# Refining a minibinder against L,D-transpeptidase 1

The surface this binder covers is a patchwork of loops, strands and short helical stretches, where aromatic side chains lie among polar groups and exposed backbone. It belongs to the catalytic domain of L,D-transpeptidase 1 from *Mycobacterium tuberculosis*.

Target sequence: LIGVASISAHTFTVSRNGEVLRTMPASLGKPSRPTPIGSFHAMSKERTVVMDSRTIGIPLNSSDGYLLTAHYAVRVTWSGVYVHSAPWSVNSQGYANVSHGCINLSPDNAAWYFDAVTVGDPIEVV

Starting binder, 94 residues: MTWDDFYQFMKMNLIEQGVDMSDKKEFEKIKKKAKKQFEKAKKKKEKEGLSADEMADEMKKRFNKIEDEAVKFMGKENFKNFLKSLKAFAKFYE

Predicted complex (target, then binder):
Amino acid sequence: LIGVASISAHTFTVSRNGEVLRTMPASLGKPSRPTPIGSFHAMSKERTVVMDSRTIGIPLNSSDGYLLTAHYAVRVTWSGVYVHSAPWSVNSQGYANVSHGCINLSPDNAAWYFDAVTVGDPIEVV
Amino acid sequence: MTWDDFYQFMKMNLIEQGVDMSDKKEFEKIKKKAKKQFEKAKKKKEKEGLSADEMADEMKKRFNKIEDEAVKFMGKENFKNFLKSLKAFAKFYE
């Protein structure tokens, strides 16, 4: 299973053996906090993960601070980039990159990918 | 579905829209009004067994009651986008 996150298209496209299974609207990192471009793998799968802005240097009490639980999370990098469910950004998914680096999907699409993916599966960011 | 769940959803939605959250006093006023409206919608959902779509409609109705204050804080476009996002919240916590 191969996932391709497109910064310019605002999509996460999942394929198997060259056949596209699903193209999902996505919102990736905003320009000031971009999703890193490169070749990665699904490192872990966590039904819930606490996302704490302090881990990327943003104080909780700042206007950009957050402390939240993300669902259906697939880790992409050790630095804390995940593919995850983001119901708060569904109106941006497919249209704009607004996250702090993570690949935001709708709850239904995140659950689908979470169930389909195996640890070690390729994830490309282009 | 709890107020803490909704609060995190609302805060992240506003942050990612680029709403200026630096005026903590004004945000606390909006937070209090939003909590009141969320709790009323939650009570109705529990009493009547609202579906996700019905809960989203109820929350939209409730938050429109604080439209003037919300628009003053976040702007009309951001408020419209926040209201549109309520369906995703309701479906996720169905």
């Amino acid at each position: 299973l191969i996932g391709v996150a497109s910064i310019s298209a605002h999509t996460f496209t999942v394929s198997r053996n060259g056949e596209v299974l699903r193209t999902m609207p996505a919102s990736l990192g905003k320009p000031s906090r971009p999703t890193p471009i490169g070749s990665f793998h699904a490192m872990s799968k966590e039904r819930t993960v606490v996302m704490d802005s302090r881990t990327i240097g943003i104080p909780l009490n700042s206007s950009d601070g957050y402390l939240l639980t993300a669902h259906y999370a697939v880790r992409v990098t050790w630095s804390g980039v995940y593919v995850h469910s983001a119901p708060w950004s569904v109106n941006s998914q497919g249209y704009a990159n607004v996250s702090h680096g993570c690949i935001n999907l709708s709850p239904d699409n995140a659950a689908w990918y979470f169930d389909a993916v195996t640890v070690g599966d390729p994830i490309e960011v282009v | 579905m709890t107020w803490d769940d909704f609060y995190q959803f609302m805060k992240m939605n506003l942050i990612e829209q680029g709403v200026d959250m630096s005026d903590k006093k004004e945000f606390e006023k909006i937070k209090k009004k939003a909590k009141k409206q969320f709790e009323k919608a939650k009570k109705k959902k529990e009493k009547e067994g609202l579906s996700a779509d019905e809960m989203a409609d109820e929350m939209k109705k409730r938050f429109n009651k604080i439209e003037d204050e919300a628009v003053k804080f976040m702007g009309k476009e951001n408020f419209k986008n926040f209201l549109k996002s309520l369906k995703a919240f309701a479906k996720f916590y169905e």

The binder's helix 1 lies against the target's D64 to L68 stretch and the loop bearing P87 and W88, while helix 4 reaches target H71, N91, P107 and D108. All structures and outcomes here are computed predictions, with no experiment behind them. Each design is compared with its parent, the best binder up to that point.

## 1. A88D+F92E

In helix 4, A88 touches target P87 and V90, and F92 rests against target H71, P87 and P107. Making both acidic gives a predicted gain, and this design becomes the parent. The old contacts persist, and E92 adds a hydrogen bond to target S85. That bond may contribute, but neither substitution can be credited alone.

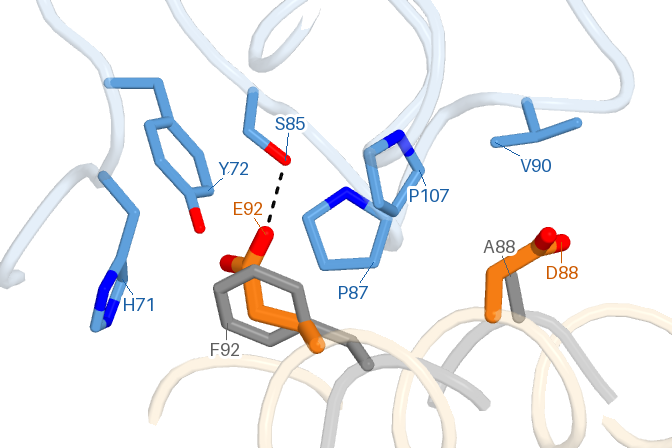
A88D+F92E near target H71, S85, P87, V90 and P107, with old side chains gray, new ones orange and target residues blue. Each close-up shows one of several predicted models, with close polar atoms joined by dashes; only those that persist from model to model count as bonds in the text.

## 2. Y93L

Y93, in the binder's tail, leans on target H71 and hydrogen-bonds to it. Leucine is a probable predicted loss, so tyrosine stays. L93 finds no lasting contact, perhaps because it has neither the ring nor the hydroxyl to engage the histidine.

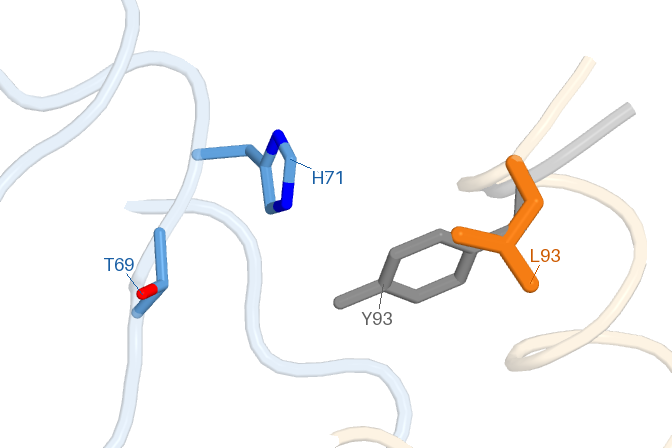
Y93L beside target T69 and H71.

## 3. M21I+A70L

Binder loop residue M21 touches target S63, whereas A70, in helix 3, has no stable partner on the target. Predicted binding is essentially unchanged, and the parent stands. I21 still meets S63 and L70 remains outside the interface, which may explain the indifference.

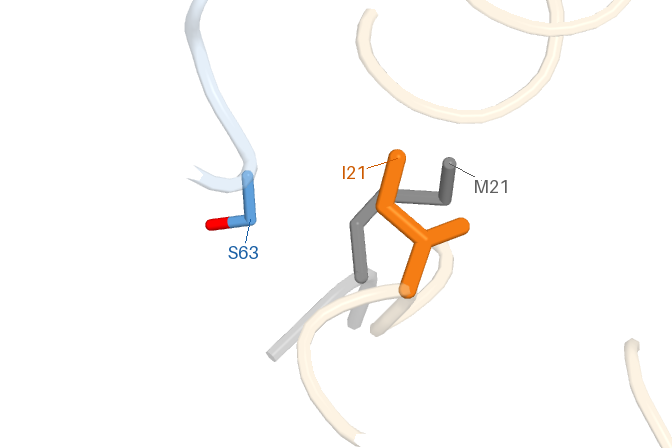
M21I next to target S63.

## 4. K91N

K91, in helix 4, forms a salt bridge with target D108. Asparagine is predicted to be harmless, but offers no advantage and is not kept. N91 loses steady contact with the target, suggesting that the ion pair is worth little, as is common when water competes for the charges.

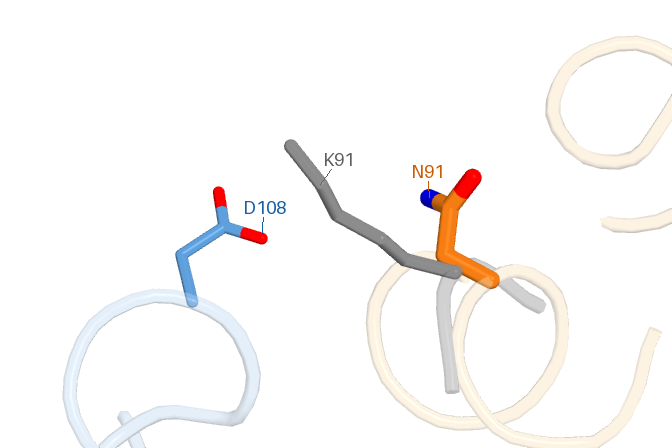
K91N with target D108.

## 5. N13L

From helix 1, N13 touches target W88 and hydrogen-bonds to its backbone. Leucine is expected to hurt, though with some doubt, and is dropped. L13 still touches W88 but cannot make the bond. Binder M12 also leaves target L68, and binder K91 loses its salt bridge. A larger, nonpolar side chain may sit poorly beside this polar backbone.

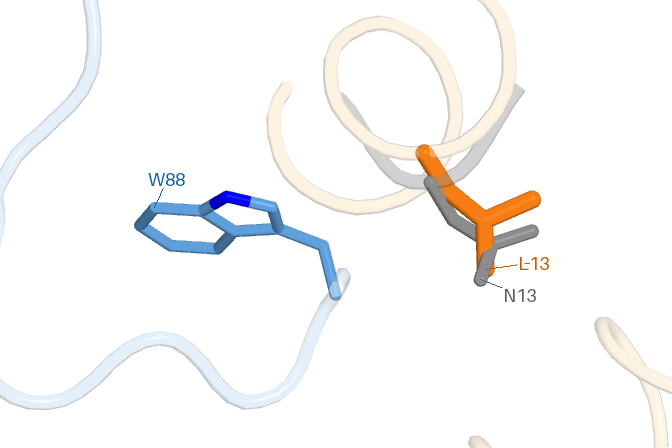
N13L against target W88.

## 6. K11R

K11, in helix 1, donates a hydrogen bond to the backbone of target G65. With arginine, predicted binding stays about level, so the parent keeps lysine. R11 bonds to the backbone of both target S62 and G65, while binder I15 loses target D64. Either basic side chain seems adequate for this loop.

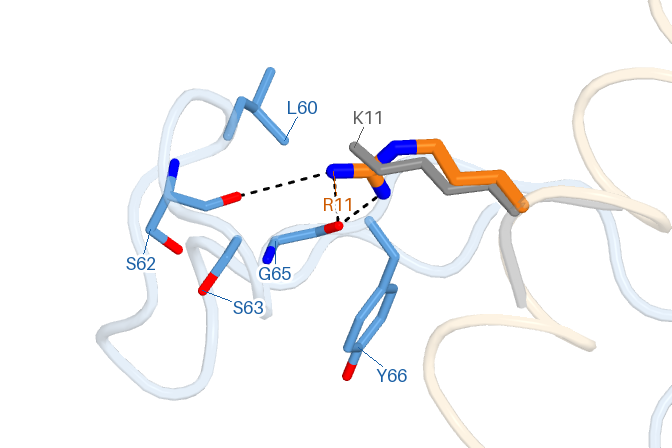
K11R among target L60, S62, S63, G65 and Y66.

## 7. M12F

M12, in helix 1, nestles among target Y66, L68 and W88. Phenylalanine is predicted to diminish binding sharply and is discarded. F12 meets the same residues, but binder N13, I15 and N81 lose interactions with target W88, D64 and N91, respectively. The rigid ring probably displaces the binder where flexible methionine can adapt.

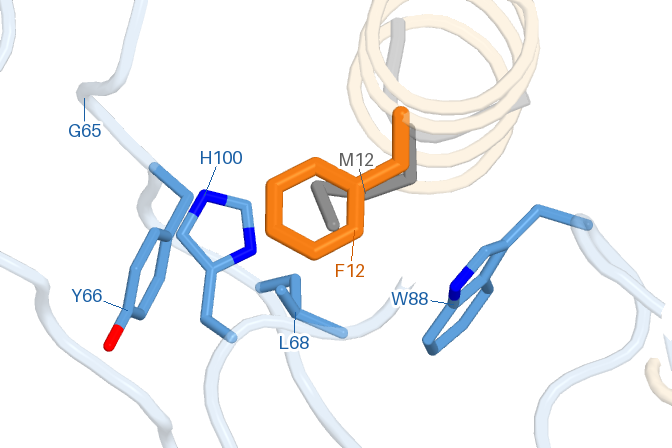
M12F amid target Y66, L68, W88 and H100.

## 8. I15H

Further along helix 1, I15 lies against target D64. Histidine makes no appreciable difference to predicted binding and is not carried forward. H15 touches target S63 and D64, hydrogen-bonding to the backbone of the former and also to the latter. These bonds may only repay the cost of stripping water from the polar groups.

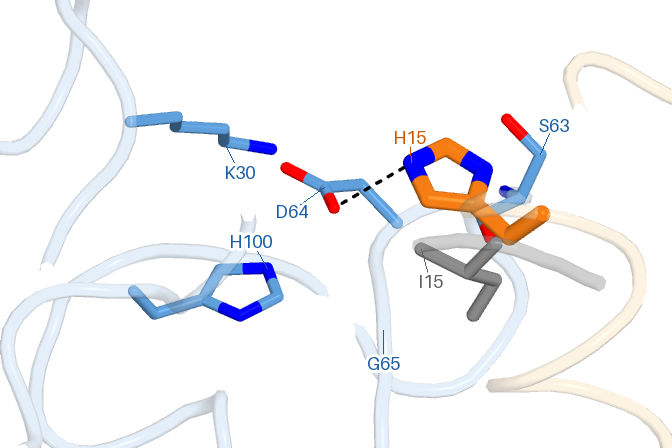
I15H near target S63, D64 and G65.

## 9. F9T+K11L

In helix 1, F9 covers target P87 and W88, and K11 bonds to the backbone of target G65. The pair brings a large predicted loss, leaving the parent in place. The binder can no longer be positioned reliably, so its new contacts are unknown. Losing the aromatic surface, the hydrogen-bond donor or both could be responsible.

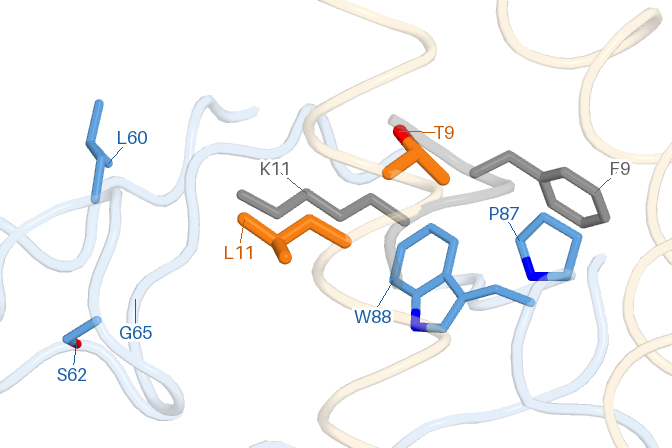
F9T+K11L with target G65, P87 and W88.

## 10. M21I

The loop substitution returns alone, at the methionine that touches target S63. Predicted binding is effectively unchanged, and M21 remains. Isoleucine preserves the contact, so branching appears tolerable here, although binder N13 no longer rests against target W88.

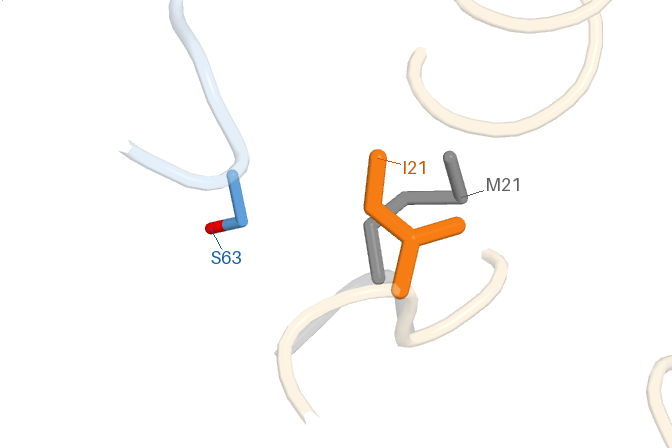
M21I alongside target S63.

## 11. M21T

Here the same methionine beside target S63 gives way to a small polar residue. The substitution is predicted to be neutral and is not adopted. T21 trades the nonpolar contact for a hydrogen bond to the S63 backbone, implying that this position has little chemical preference.

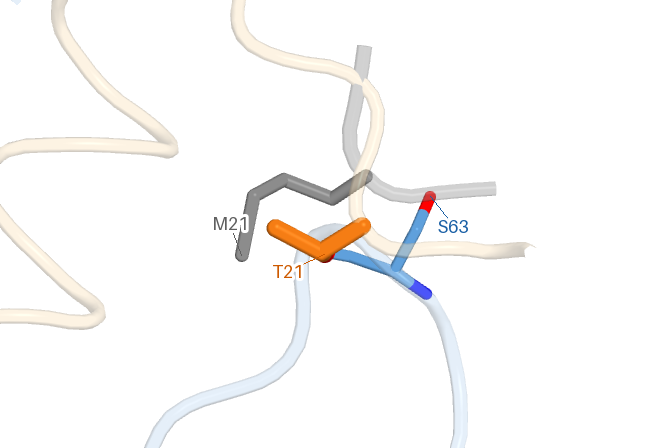
M21T beside target S63.

## 12. K84T

K84, in helix 4, only grazes target N91. Threonine is expected neither to help nor to hurt, and the parent is retained. T84 hydrogen-bonds to N91, and binder N81 settles against it too, but binder Q8 loses target L68. These small shifts may cancel.

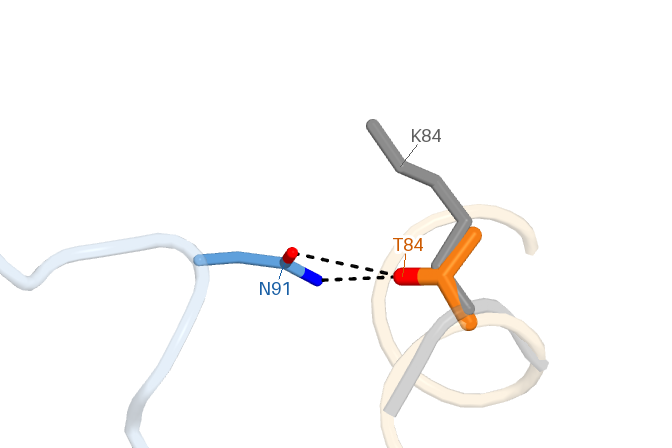
K84T near target N91.

## 13. N13D+D88E

Binder N13 touches target W88 and bonds to its backbone, while binder D88 contacts target P87 and V90. Together the substitutions yield no clear predicted gain or loss, and neither is kept. E88 extends its contacts to target P107, and D13 touches W88 without the bond. Unless E88 compensates, that bond is dispensable, and leucine's trouble at position 13 may lie in its shape or nonpolar character.

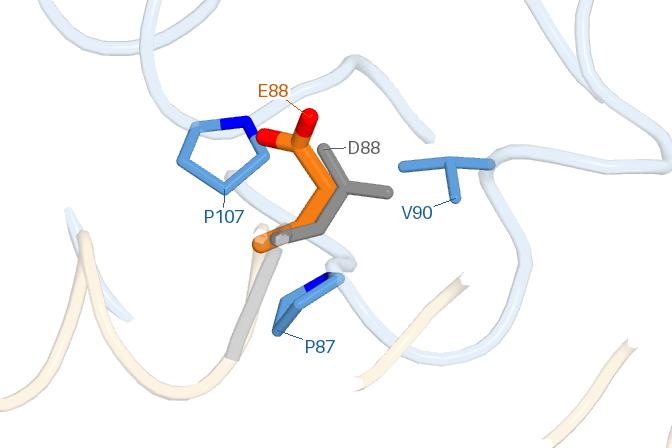
D88E with target P87, V90 and P107.

## 14. D88G

This substitution removes the helix 4 side chain lying against target P87 and V90. Predicted binding is improved, and the glycine design becomes the parent. G88 merely brushes P87, but the backbone of binder E92 now hydrogen-bonds to target H71, and binder Y93 to the backbone of target T69. Binder N81 exchanges its backbone bond to target N91 for close contact. Glycine usually costs helix stability, but here the space may let helix 4 seat better.

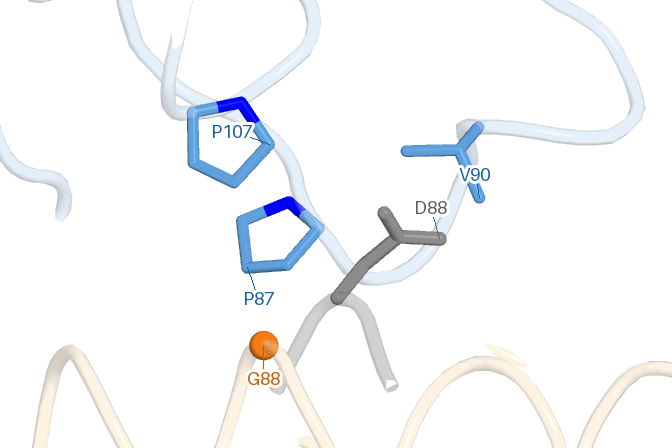
D88G facing target P87, V90 and P107.

## 15. Q8W

Q8, in helix 1, lies along target Y66, L67 and L68 and hydrogen-bonds to the L67 backbone. Tryptophan is predicted to boost binding and is carried forward. W8 gives up the bond but keeps those neighbors, and binder K11 gains a bond to the backbone of target L60. The broad indole likely covers this hydrophobic patch better than an amide does.

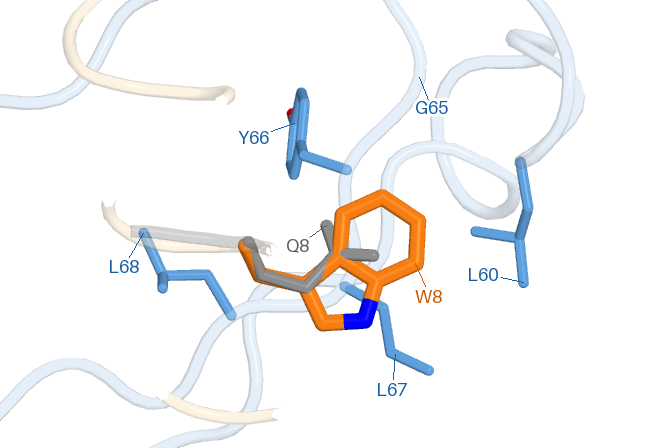
Q8W over target Y66, L67 and L68.

## What this target wants from a binder

The best binder is design 15, which carries Q8W+A88G+F92E and represents a large predicted gain over the start.

Final sequence: MTWDDFYWFMKMNLIEQGVDMSDKKEFEKIKKKAKKQFEKAKKKKEKEGLSADEMADEMKKRFNKIEDEAVKFMGKENFKNFLKSLKGFAKEYE

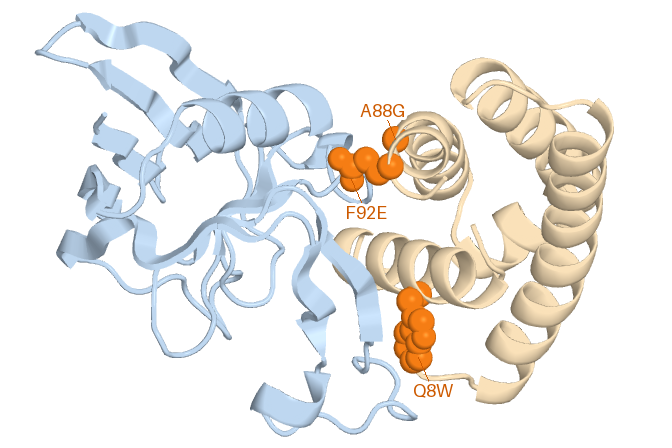
The final complex, with the target pale blue, the binder pale orange and the side chains that differ from the start as orange spheres.

The predictions favor a hydrophobic face on helix 1: tryptophan at 8 over target Y66 to L68, phenylalanine at 9 against target P87 and W88, and flexible methionine at 12 between the two patches. Around it, they favor a basic donor at 11 for the target's loop backbone and probably a small polar residue at 13. Binder E16 hydrogen-bonds to target W88 and N104, though its importance is untested.

On the helix 4 side, they favor glycine over aspartate at 88, accompanied by glutamate at 92 reaching target S85, and probably tyrosine at 93 against target T69 and H71. Binder positions 15, 21, 84 and 91 tolerate the alternatives tried, and an extra hydrogen bond alone does not reliably improve predicted binding.

The models argue most strongly against phenylalanine at 12 and against losing the F9 ring and K11 donor together, and more tentatively against leucine at 13 or 93.